Q: How does a binder grip a site where oily and aromatic side chains lie among acidic groups and exposed backbone?

A: It has to cover the nonpolar surface while offering partners to the polar groups it takes away from water.

Q: The target is a DUF7683 domain-containing protein from Pseudomonas: MNHIIFAFDKETEALGFEVHIPAMKIEELRIIMGWKDPEDEIYGYDLDAFQIEKLQLMLKNDFYDPQYLFQVVGHSD

The first baseline is a 70-residue minibinder: SDGDVAARQADIEARLDAVERNGITREALLAIYFLQSRLWKDIRRDPGVSEENRERFKRLSLQLNDLWAQ

Co-folded model of the target and the binder:
Amino acid sequence: MNHIIFAFDKETEALGFEVHIPAMKIEELRIIMGWKDPEDEIYGYDLDAFQIEKLQLMLKNDFYDPQYLFQVVGHSD
Amino acid sequence: SDGDVAARQADIEARLDAVERNGITREALLAIYFLQSRLWKDIRRDPGVSEENRERFKRLSLQLNDLWAQ
């Protein structure tokens, strides 16, 4: 299971950009998201401010912009 | 409400069917991911959503992920 952050424009609902999550970060991602079961990982999640802050620290990437709604989604290769 | 969830699931399912009929595009799948994540937030917050609709949501979510992988 791979994960990606989508930044959707709040006005248009179209994708503005993506932030890739390295597969090696999966355990830290699980902690940030509070995922307890593999089934939790198949859905997409709107990110709150706390989760965004933690993800920025994990990725060393200040991607936050209030113009966008951020979601993390899981997908198969 | 369970009825609101069912209506939103039907919209997502219609969009998934259209992608399967008309061809996969990145933009179409991204629009569906946006709707799926928004709906999942509401399903998680609402204990009144039926088990039937929770299973339906799991099925459409797996379908979406399979299409993305193609």
């Amino acid at each position: 299971m791979n994960h990606i952050i989508f930044a959707f424009d709040k006005e248009t609902e179209a994708l503005g950009f993506e932030v890739h999550i390295p597969a090696m970060k999966i355990e830290e991602l699980r902690i940030i998201m509070g995922w307890k079961d593999p089934e939790d990982e198949i859905y997409g999640y709107d990110l709150d401010a706390f989760q965004i802050e933690k993800l920025q620290l994990m990725l060393k990437n200040d991607f936050y912009d209030p113009q966008y709604l951020f979601q993390v989604v899981g997908h198969s290769d | 409400s369970d009825g609101d969830v069912a209506a939103r699931q039907a919209d997502i399912e219609a969009r998934l069917d259209a992608v399967e009929r008309n061809g996969i595009t990145r933009e179409a799948l991204l629009a569906i991911y946006f709707l799926q994540s928004r709906l999942w937030k509401d399903i998680r917050r609402d204990p009144g959503v039926s088990e039937e609709n929770r299973e339906r949501f799991k099925r459409l979510s797996l379908q979406l992920n399979d299409l993305w992988a193609q």

What is the evidence?

A: Nothing here is measured; structures and binding effects alike are a model's predictions.

Q: The first trial makes Tyr33His, Gln36Glu and Arg38Met in binder helix 2. Tyr33 touches target Phe6 and Val73, Gln36 hydrogen-bonds to target Gly44's backbone, and Arg38 forms a salt bridge with target Asp46. Is predicted binding raised, lowered or preserved?

A: Lowered sharply. His33 and Glu36 keep those contacts, but Met38 only grazes the target, and binder Phe34 loses its backbone hydrogen bond to target Gln71. Losing positive charge may matter, though the changes are confounded.

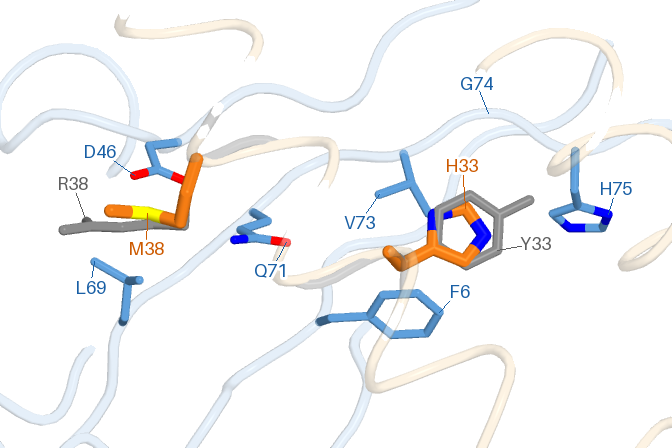
Tyr33His and Arg38Met, old side chains gray and new orange, with target residues including Phe6, Asp46 and Val73 in blue. The close-ups each come from a single predicted structure, whose polar contacts are dashed; the discussion ignores those that don't recur across predictions.

Q: Does Tyr33His alone, against target Phe6 and Val73, compromise modelled recognition?

A: No, it is about the same, and the baseline stays. Histidine keeps both contacts, so a smaller ring apparently suffices.

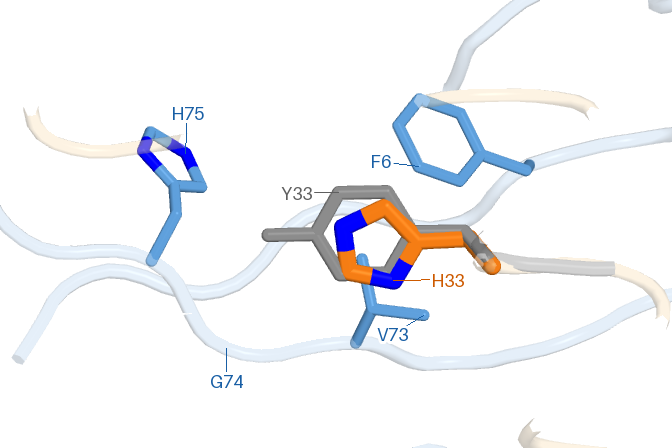
Tyr33His beside target Phe6 and Val73.

Q: Next come Phe34Arg, Ser37Lys and, in helix 3, Lys58Ala. Phe34 touches target Phe8, Glu13 and Leu69; Ser37 meets target Gly44, Tyr45 and Gln71; Lys58 pairs with target Glu39. Is this a stronger predicted binder?

A: No, far weaker, and it cannot be placed reliably. Crowding two long, charged side chains into the interface while removing a salt bridge is a plausible cause.

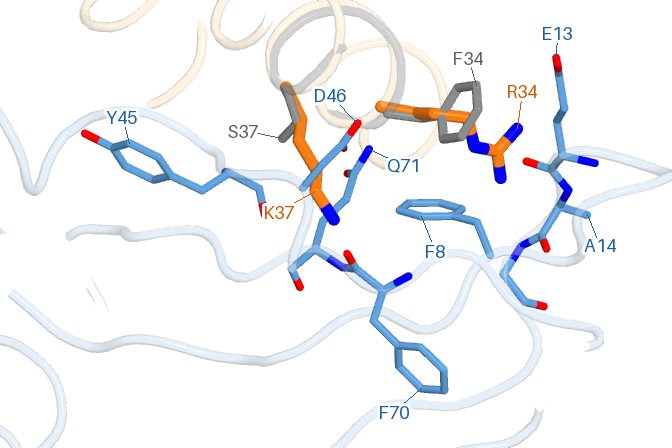
Ser37Lys and Phe34Arg laid onto the baseline's pose, near target Phe8, Glu13 and Gln71.

Q: Ser37 also hydrogen-bonds to target Gln71. Does Ser37Tyr push expected affinity up or down?

A: Far down. Tyrosine lies against target Gly44, Asp46 and Gln71 without that bond, and binder Arg38's salt bridge and Phe34's backbone bond disappear. The space probably suits a small residue.

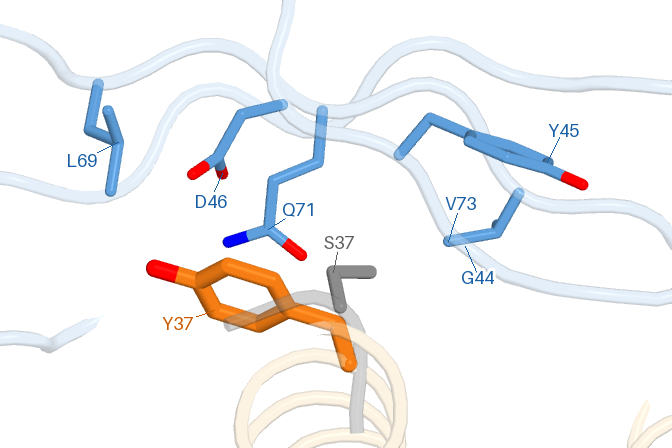
Ser37Tyr among target Gly44, Asp46 and Gln71.

Q: Ser37Leu now comes with Lys41Leu and Ala69Tyr. Binder Lys41 rests against target Asp46, and binder Ala69 against target Ser76. What happens to predicted binding?

A: It falls steeply, leaving no trustworthy pose. Bulk at position 37 is again a suspect, but is not isolated.

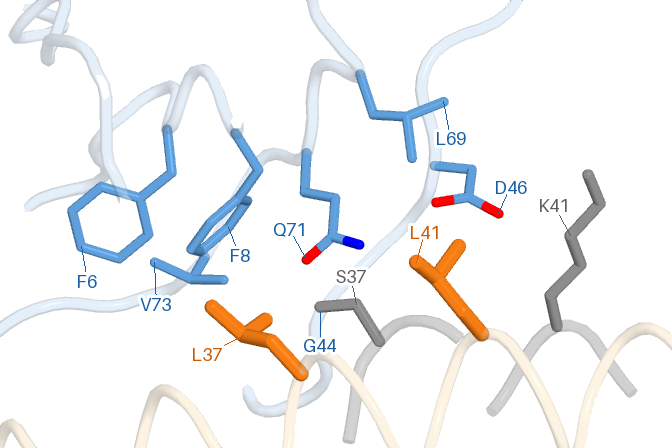
Ser37Leu and Lys41Leu near target Gly44, Asp46 and Gln71.

Q: Does Arg38Trp, replacing the partner of target Asp46, compromise computed recognition?

A: Yes, severely. Tryptophan merely brushes target Leu69 and Gln71, and binder Phe34's backbone bond goes. Binder Lys41 takes up a salt bridge to Asp46, apparently without compensating.

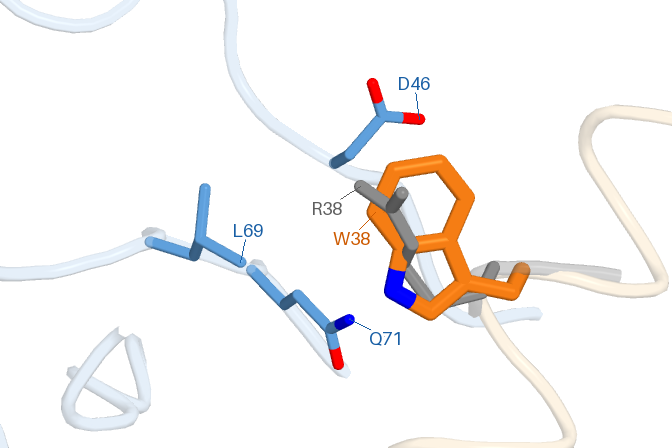
Arg38Trp beside target Asp46, Leu69 and Gln71.

Q: In helix 3, Asn65 hydrogen-bonds to target Ile42's backbone. Is Asn65Gln predicted to bind more strongly?

A: Yes, and it becomes the baseline. Glutamine keeps the bond and reaches target Met1, while binder Tyr33 gains a hydrogen bond to target Gly74's backbone. The extra length may let the amide sit more comfortably.

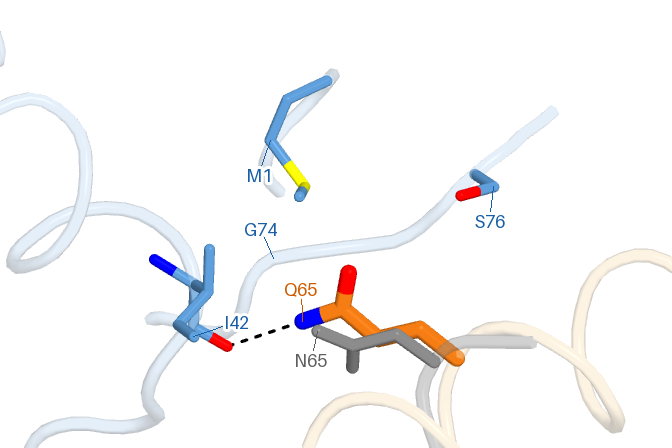
Asn65Gln with target Met1, Ile42 and Gly74.

Q: Tyr33 now has that bond plus its packing against target Phe6 and Val73. Which way does Tyr33Ala move modelled affinity?

A: Far down. Alanine loses these contacts and scarcely reaches target Gln71, probably leaving the hydrophobic patch uncovered.

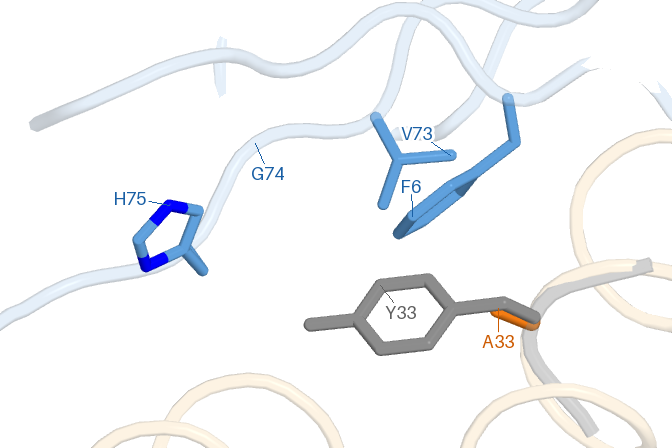
Tyr33Ala facing target Phe6, Val73 and Gly74.

Q: Ala6, in binder helix 1, has no consistent target contact. Does Ala6Arg raise, lower or preserve predicted binding?

A: Roughly preserves it, and is not kept. Arginine finds no steady partner either, presumably being too distant.

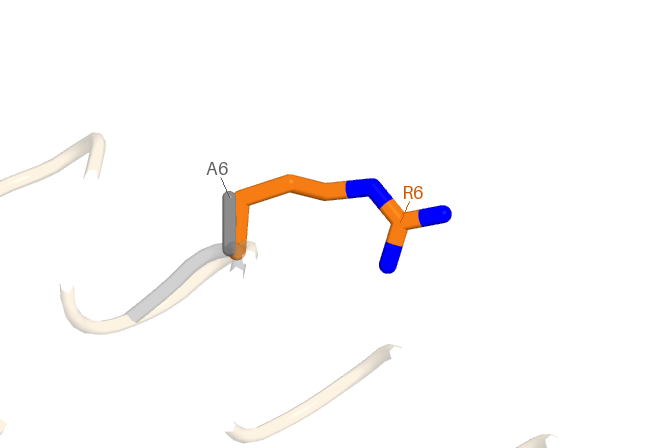
Ala6Arg, with no target residue close enough to draw.

Q: In this baseline, Arg38 only skims target Asp46 and Gln71. Does Arg38Tyr compromise expected recognition?

A: Yes, badly. Tyrosine settles against Asp46, and binder Lys41 loses its contact there. Even a loosely placed positive charge may help near this acid.

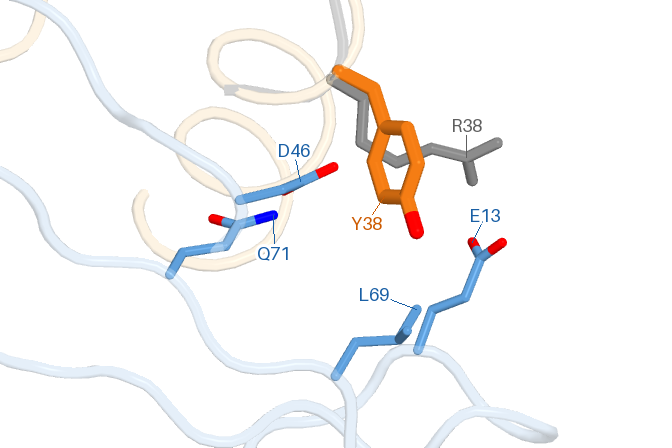
Arg38Tyr near target Asp46, Leu69 and Gln71.

Q: Ser61, in helix 3, touches target Tyr43. Is Ser61Ile a stronger predicted binder?

A: No, about equivalent, so serine stays. Isoleucine touches the same ring, and binder Gln65 adds a bond to target Gly74's backbone, without evident benefit.

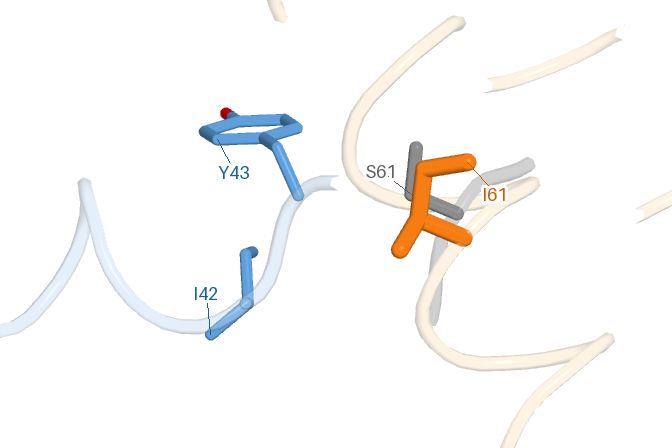
Ser61Ile beside target Ile42 and Tyr43.

Q: Leu30, in helix 2, lies against target Phe6 and Leu15. Does Leu30Tyr push computed affinity up or down?

A: Neither, it seems, so leucine stays. Tyrosine keeps the packing and hydrogen-bonds to target Glu18, perhaps only repaying the cost of displacing water.

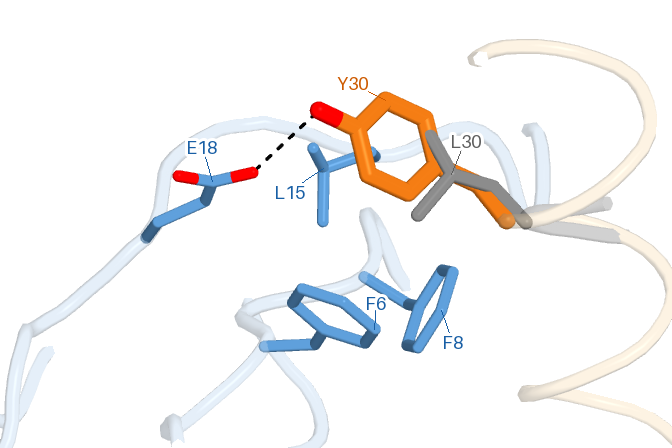
Leu30Tyr with target Phe6, Leu15 and Glu18.

Q: Tyr33Leu, Phe34Tyr and Ser61Ala together alter the residues over target Phe6, Phe8 and Tyr43, respectively. What do they do to predicted binding?

A: They raise it, and all enter the baseline. Leu33 still covers target Phe6 and Val73, Ala61 still meets Tyr43, and Tyr34 adds a hydrogen bond to target Glu13. Binder Gln65 bonds to target Gly74's backbone but leaves Met1. The new hydroxyl may help, though no single change can take the credit.

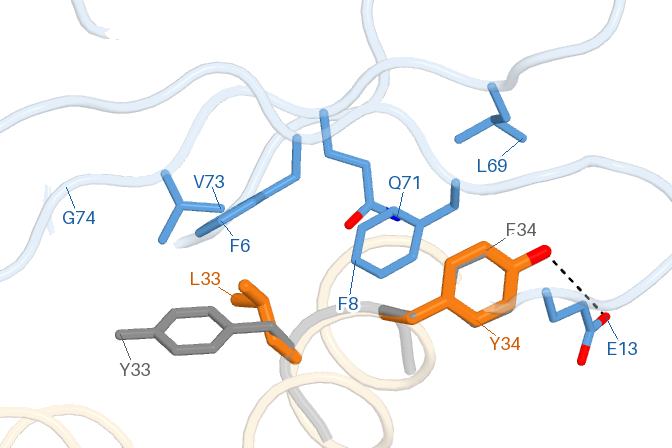
Phe34Tyr and Tyr33Leu against target Phe6, Phe8, Glu13 and Val73.

Q: At those same contacts, do Leu33Met, Tyr34Arg and Ala61Met compromise modelled recognition?

A: Yes, greatly. Met33 misses target Phe6, although Arg34 forms a salt bridge with target Glu13 and Met61 retains target Tyr43. Poorer hydrophobic fit could outweigh the charge pair, but the cause is not isolated.

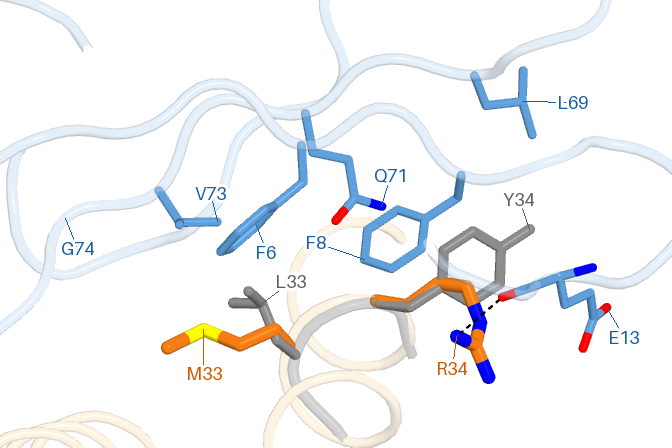
Tyr34Arg and Leu33Met near target Phe6, Phe8, Glu13 and Val73.

Q: Trp68, in helix 3, touches target Phe6 and His75, hydrogen-bonding to the latter. Is Trp68Tyr expected to bind more strongly?

A: No, far more weakly. Only the His75 packing survives, and binder Leu33 also loses Phe6. Tyrosine probably cannot reproduce the indole's breadth and bonding geometry.

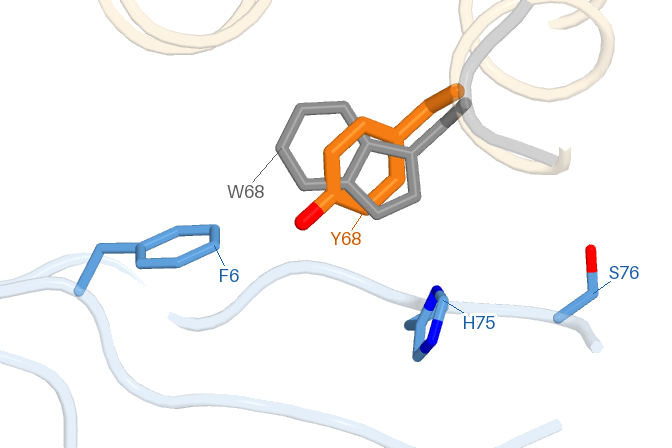
Trp68Tyr beside target Phe6, His75 and Ser76.

Q: Consider Ser37His, Arg38Tyr and Trp68Phe, whose old side chains bond to target Gln71, Asp46 and His75, respectively. Does predicted affinity go up or down?

A: Far down, with no dependable placement. Each change alters a polar partner at an already sensitive position, so any could contribute.

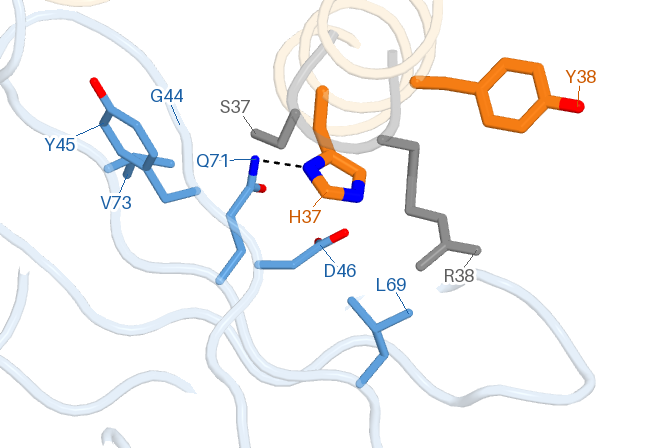
Ser37His and Arg38Tyr near target Gly44, Asp46 and Gln71.

Q: Leu64, in helix 3, makes no lasting target contact. Does Leu64Tyr raise, lower or preserve computed binding?

A: Raises it, and is kept. Tyrosine packs against target His75 and hydrogen-bonds to it, likely extending the interface. Binder Ser37 also gains a bond to target Gly44's backbone, and Ala61 reaches target Ile42.

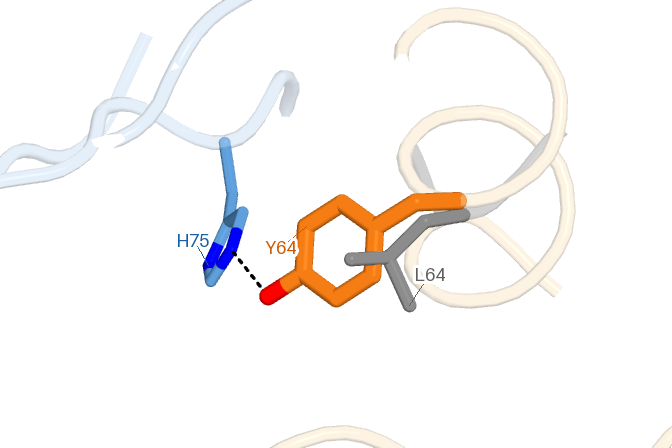
Leu64Tyr beside target His75.

Q: Which design is best overall?

A: The one carrying Tyr33Leu, Phe34Tyr, Ser61Ala, Leu64Tyr and Asn65Gln: SDGDVAARQADIEARLDAVERNGITREALLAILYLQSRLWKDIRRDPGVSEENRERFKRLALQYQDLWAQ

It is predicted to bind far better than the start, with a confidently modelled interface.

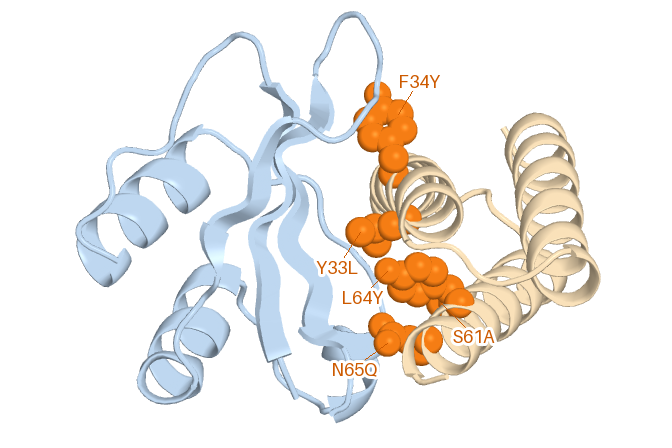
The final complex, target pale blue and binder pale orange, with changed side chains as orange spheres.

Q: What does this target want from a binder?

A: On helix 2, the predictions favor leucine or a ring at 30 and 33 to cover target Phe6, and an aromatic at 34 against target Phe8, with tyrosine also bonding to Glu13. They favor a small serine at 37 beside target Gln71, and arginine at 38 near target Asp46.

On helix 3, they favor glutamine at 65 for the target's backbone, with tyrosine at 64 and tryptophan at 68 around target His75. Position 61 appears more tolerant. Binder Trp40 and Phe57 against target Tyr43 persist throughout the baselines, as do the salt bridges from binder Arg26 and Lys58, but none is tested alone.

The predictions argue against bulk at 37, uncharged replacements at 38, alanine at 33 and a smaller ring at 68.